Designing a minibinder against the IMPACT homolog RWD domain

The target was the RWD domain of the Protein IMPACT homolog from Schizosaccharomyces pombe.

Target sequence: DELLALESIYPSCLLPISEQSFTYTLSIPDSSVRLNIQFPLDYPNSAPTVLDAYGIDKTLAEDVLLSVATGDVCIFSYMDLLKELVDIDAEQAAAERESKL

Starting binder: SNDEEVRKTIRMIQKLAERLEKGIDRVEEMIKAGIRIGLAARIKYLFQVVRFLALQINKGLAKTSDPELIRQLRENMKELMKLLKRVIAAEKAS

Modelled complex:
Amino acid sequence: DELLALESIYPSCLLPISEQSFTYTLSIPDSSVRLNIQFPLDYPNSAPTVLDAYGIDKTLAEDVLLSVATGDVCIFSYMDLLKELVDIDAEQAAAERESKL
Amino acid sequence: SNDEEVRKTIRMIQKLAERLEKGIDRVEEMIKAGIRIGLAARIKYLFQVVRFLALQINKGLAKTSDPELIRQLRENMKELMKLLKRVIAAEKAS
């Protein structure tokens, strides 16, 4: 049910890799950041696992997941906090380019 | 180096703390206005951001022995605790 709600809000953000193993690619809007995530059978009681991260440090992506996975549905919070971090990094990169001018 | 990575982490902590404070402001405004839709979900998210920031501060403290970076991380933690008190108060008021 939460996956259908996420598809309604972010229709291309969560794409299946394997429905049998509950493995999906999570794409962060307006960025090249992507994560391969596996949901456990007892989700949301157990947290998902980050299998791979592209465009973001895998350890950072795992820390965000630890912070939002509190025993209930977490995928929206996960997307939201990841998006904030991606936006902060983009702002820092833009500021560094400006200071060199 | 570990210290440059910690400096980068401190910059991220400070920026995310700014965003957290704005999120707290918004929740406090919603409570004053009697707006209840989405309030519980917003407050839950604020706690999650606090948890994430505490994790990043503690990781930074574990990576550096530079007294100035340690001082900055401890200041970030003190600020975070003040923000946490506001989130707790908002939860009780909601």

All structures and binding outcomes here were predicted by computer, not measured.

1. The first edit was K59R, in binder helix 2, where the lysine lay against target D63 and formed a salt bridge with it. With K59R, the modelled complex seemed about as tightly bound, so the starting binder remained the working design. Arginine made the same contacts, suggesting that either long, positive side chain suited this aspartate.

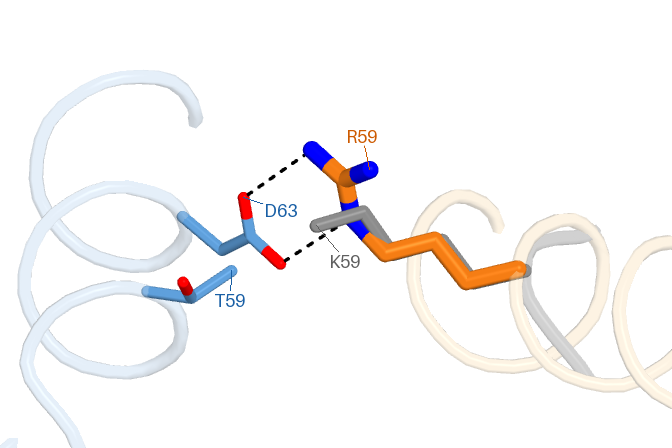
K59R near target T59 and D63, with the old side chain gray, the new one orange and target residues blue. Here and below, any dashes link polar atoms that lie close in one sampled model; the text counts only contacts that most of the models share.

2. E4D+R19K+V27A+K32R changed helix 1. Only R19 had steady contacts, resting on target E84 and I88 and pairing with E84 and E91. Predicted affinity went down, and the variant was dropped. K19 kept the salt bridges, but packing against target E84 disappeared there and at binder L16 and Y45, as did the Y45 hydrogen bond to E84. That loosening may explain the decline, though R19K was not tested alone.

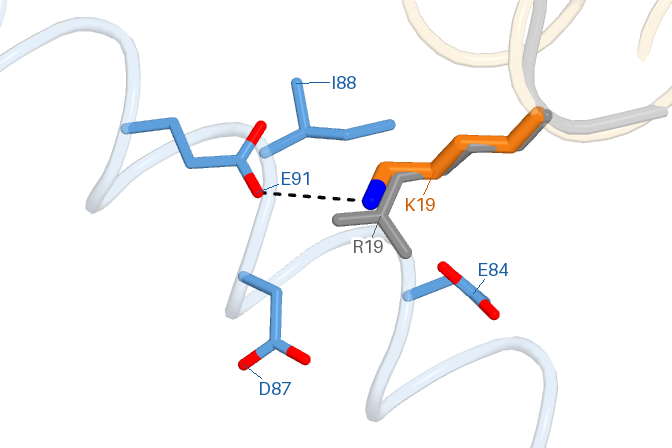
R19K beside target E84, D87, I88 and E91.

3. K59L replaced the lysine paired with target D63. Against the working design, the computed outcome was negative for binding, and K59 stayed. Leucine only grazed D63. Since arginine had been tolerated, the loss of positive charge was the likely cause.

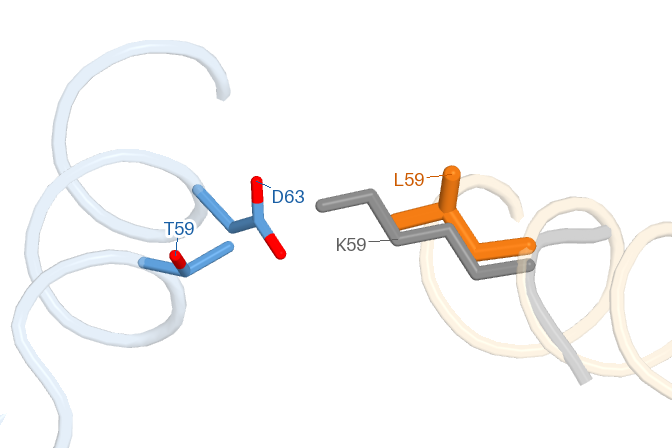
K59L beside target T59 and D63.

4. Next came R11L+K44E+Y45W+F52Y. In helix 1, R11 brushed target Q92. In helix 2, K44 paired with target D72, Y45 lay across target S77, D80, L81 and E84, and F52 nestled among target L60, D63, V64, S67, L81 and L85. Edited this way, the binder was predicted to bind far less strongly and was discarded. No reliable pose emerged. Repulsion from D72 and crowding by the larger aromatics were both plausible, but could not be separated.

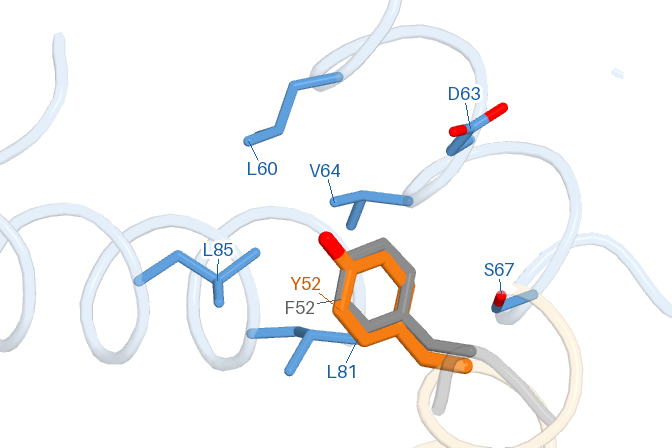
F52Y with target L60, D63, V64, S67, L81 and L85.

5. E79R reversed a helix 3 charge that had no lasting target contact. The modelled complex seemed about as tightly bound, and the edit was not kept. R79 found no partner either, which probably explained the result, although binder Y45 lost its hydrogen bond to the target L81 backbone.

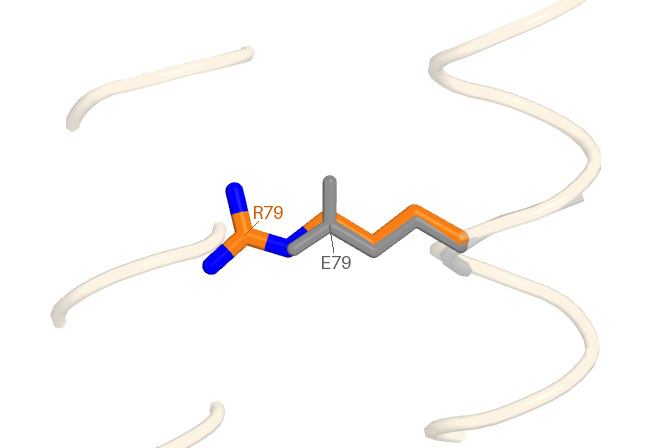
E79R, with no target residue close enough to draw.

6. Q14T+K15A+E28R+K78A altered helices 1 and 3, where only K15 had a steady contact, with target I88. Predicted affinity went up slightly, and this became the working design. A15 still touched I88, so a long side chain seemed unnecessary there, and binder R11 gained a backbone hydrogen bond with target Q92. That bond may have helped, but no single edit could be credited.

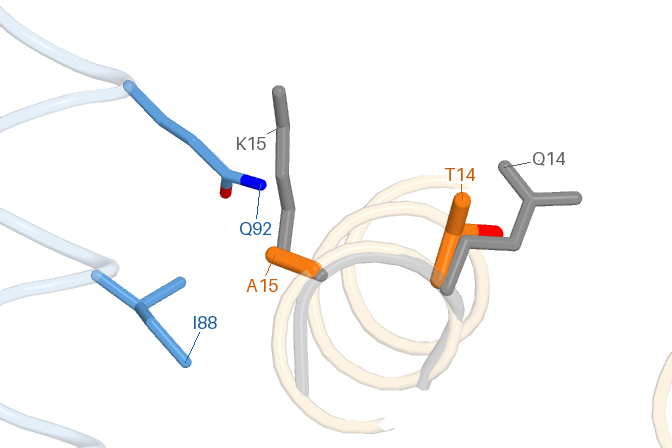
K15A and Q14T near target I88 and Q92.

7. G23K added a side chain to a helix 1 position that had not engaged the target. The computed outcome was positive for binding, and the edit joined the working design. K23 formed a salt bridge with target E84. The added attraction probably drove the gain, and replacing flexible glycine may also have steadied the helix.

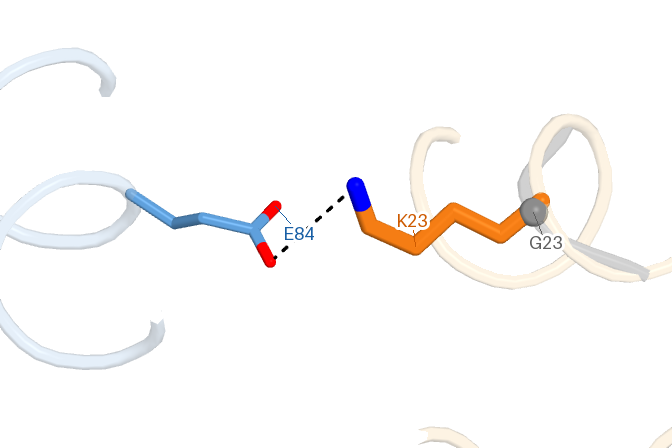
G23K beside target E84.

8. M12Y+V49W+F52E+L55Y spanned helices 1 and 2. M12 had rested on target L85, V49 had skimmed target L81, F52 had filled its largely hydrophobic site, and L55 had leaned on target D63. This variant was predicted to bind far less strongly and was set aside. Its placement was too uncertain to read contacts from. Burying glutamate among leucines would be costly, though the added bulk elsewhere could also have interfered.

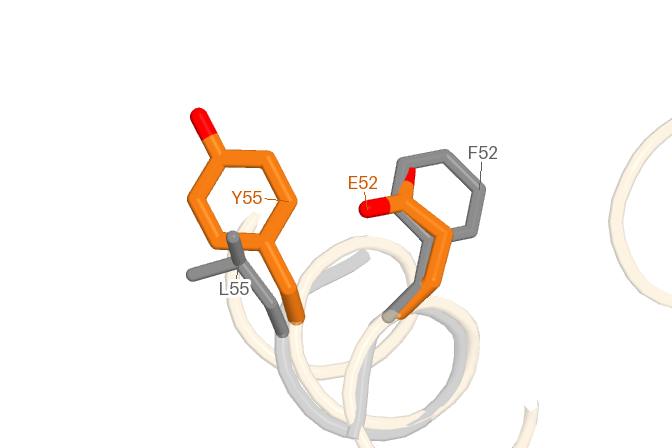
F52E and L55Y, with the old binder overlaid on the new pose and no target residue near enough to draw.

9. In L16D+R51Q+L55H+K59L, the helix 1 leucine had touched target L81, E84 and I88. In helix 2, R51 had hydrogen-bonded to the target S67 backbone, while L55 and K59 had met target D63. The modelled complex seemed far more loosely bound, and the edits were dropped. There was no trustworthy pose. K59L had already been unfavorable alone, and aspartate at binder position 16 probably suited neither the hydrophobic neighbors nor E84.

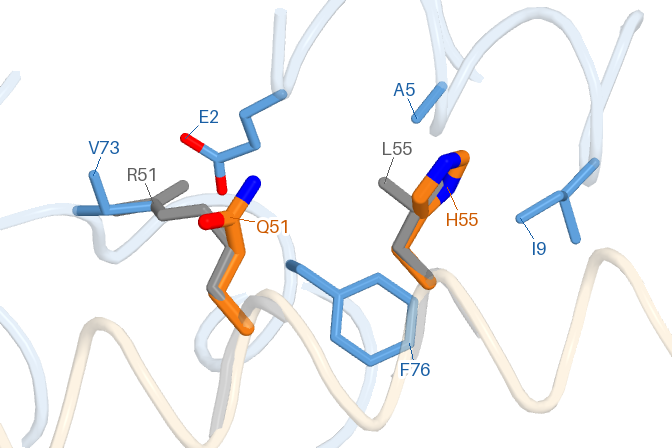
R51Q and L55H, with the old binder overlaid on the new pose, and target E2, A5, I9, V73 and F76.

10. K22R+V27A+K63A+I88E changed residues across all three binder helices, none in steady contact with the target. Predicted affinity went up, and all four edits entered the working design. The new residues made no steady contacts either, so the interface did not explain the gain. V27A had also appeared in variant 2, showing how little a group's outcome can say about one member.

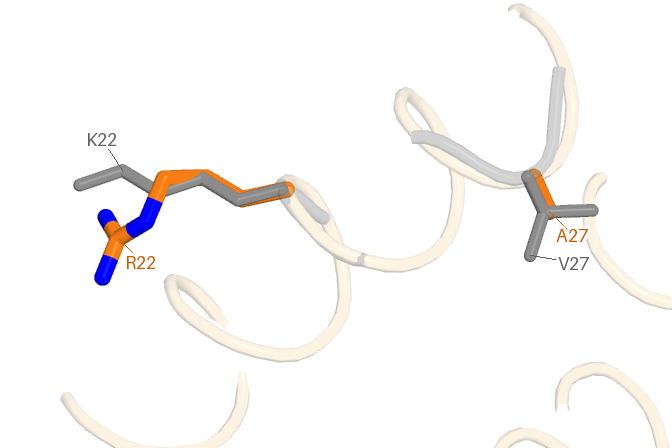
K22R and V27A, with no target residue close enough to draw.

11. Before A15K+K23R+Q56K+A78K, helix 1 residues A15 and K23 met target I88 and E84, respectively. Q56 in helix 2 hydrogen-bonded to target D63, and A78 in helix 3 had no partner. The computed outcome was roughly flat for binding, leaving the working design unchanged. K15 and R23 preserved the old contacts, and K56 formed a salt bridge with D63. Among other shifts, binder K44 gained a hydrogen bond to the target V73 backbone while binder R11 lost its bond, so gains and losses may have cancelled.

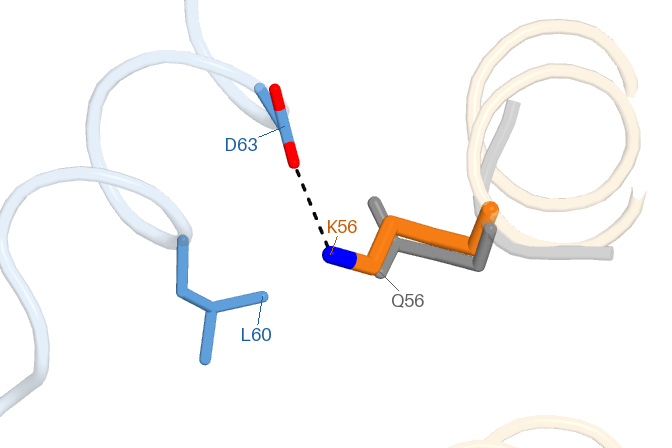
Q56K near target L60 and D63.

12. In R26E+Y45F+S65K+L84H, only Y45 in helix 2 had engaged the target, covering S77, D80 and L81 and hydrogen-bonding to E84 and the L81 backbone. The edited binder was expected to bind about as strongly and was not adopted. F45 kept the packing without the hydrogen bonds, suggesting that the ring mattered more than the hydroxyl.

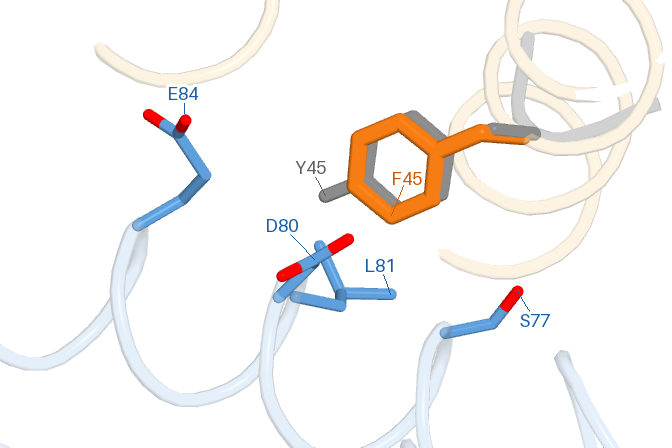
Y45F with target S77, D80, L81 and E84.

13. R11H+Y45L+L55Y+Q56K revisited that tyrosine, along with R11, bonded to target Q92, and L55 and Q56, both against target D63. The modelled complex seemed far more loosely bound, and the variant was discarded. Y55 and K56 engaged D63, but H11 had no steady contact and L45 hardly reached the target. Binder L16 also lost target L81 and E84, and binder K44 lost its salt bridge. Since variants containing F45 or K56 had been tolerated, losing the ring was the leading suspect, though it was not isolated.

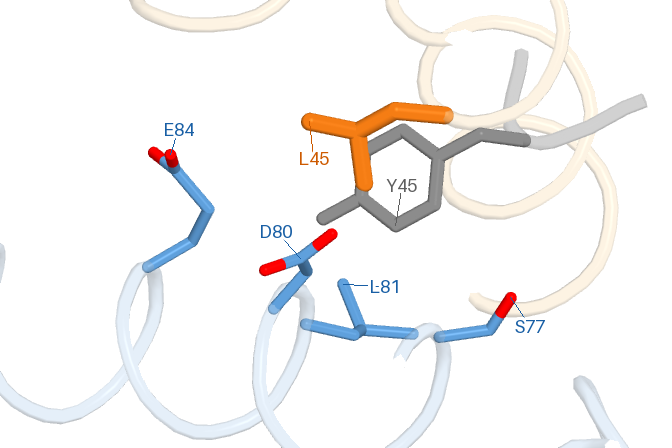
Y45L with target S77, D80, L81 and E84.

14. R22K reverted a helix 1 residue with no steady target partner. Predicted affinity stayed about the same, and R22 was retained. K22 also had no partner, while binder R51 moved its hydrogen bond from the target S67 backbone to that of L66, and binder K44 reached target V73. K22R thus seemed unlikely to explain the gain in variant 10 alone.

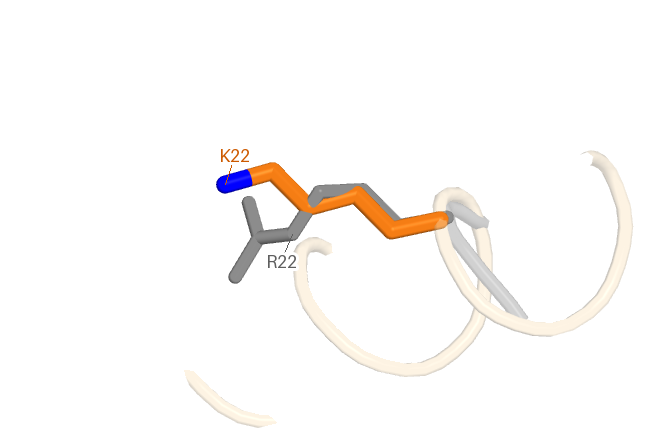
R22K, with no target residue close enough to draw.

15. K8Y+A15F+R51H+F52N changed helix 1, where K8 grazed target D89 and A15 touched target I88, and helix 2, where R51 held target S67 and F52 occupied its hydrophobic site. The computed outcome was strongly negative for binding, and nothing was carried forward. The binder could not be placed reliably. Small, polar asparagine probably could not replace the phenyl ring, though the other edits may have contributed.

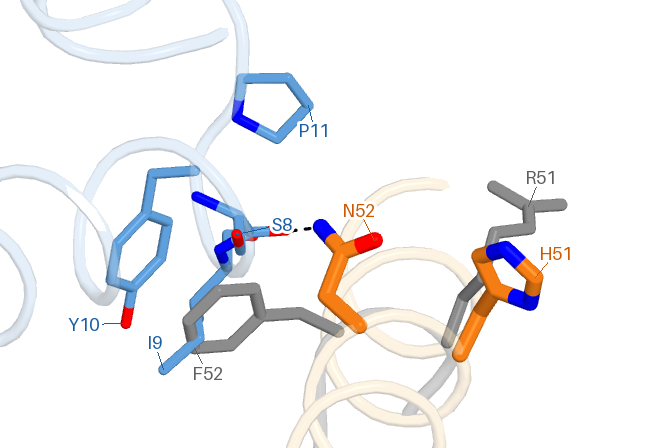
F52N and R51H, with the old binder overlaid on the new pose, and target S8, I9, Y10 and P11.

16. In T9A+A15K+Q48N+R71E, the contacting residues were A15, on target I88, and Q48 in helix 2, which hydrogen-bonded to target S77 and the V68 backbone. This binder was predicted to bind about as strongly, so the working design stood. K15 still touched I88. The shorter N48 lay against V68 without those bonds, which were perhaps dispensable or offset by new contacts from binder K44, Y45 and F52.

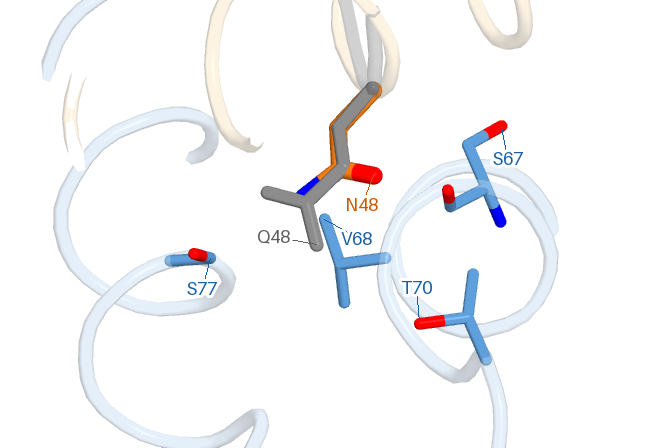
Q48N near target S67, V68, T70 and S77.

The best design was variant 10, carrying Q14T+K15A+K22R+G23K+V27A+E28R+K63A+K78A+I88E. It had a confidently modelled interface and was predicted to bind far better than the start.

Final binder: SNDEEVRKTIRMITALAERLERKIDRAREMIKAGIRIGLAARIKYLFQVVRFLALQINKGLAATSDPELIRQLRENMAELMKLLKRVEAAEKAS

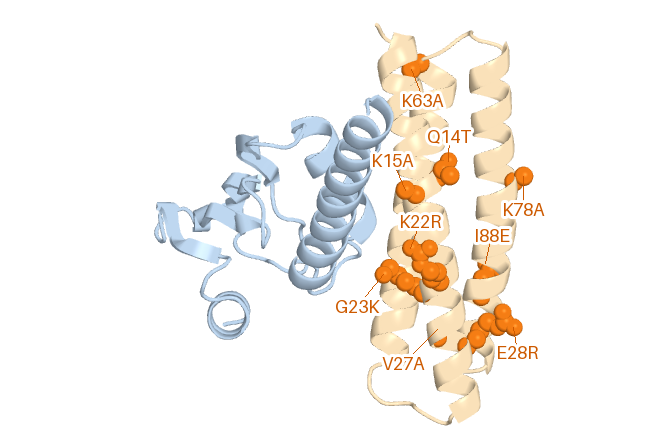
The final complex, with the target pale blue, the binder pale orange and side chains that differ from the start as orange spheres.

Overall, the predictions favored a hydrophobic center on binder helices 1 and 2: phenylalanine at 52 against target L60, V64, L81 and L85, tyrosine or phenylalanine at 45, and binder M12, A15 and L16 covering target L81, L85 and I88. Around it, they favored positive side chains facing the target's acids. Lysine or arginine served at binder 23 for target E84 and at binder 59 for target D63, while the best design kept R19 for target E84 and E91, and K44 for target D72. Binder positions 15, 48 and 56 appeared more forgiving.

The predictions argued against removing the charge at binder 59. On the less direct evidence of grouped edits, they also disfavored replacing binder F52, losing the ring at 45, or putting acidic residues at 16 or 44.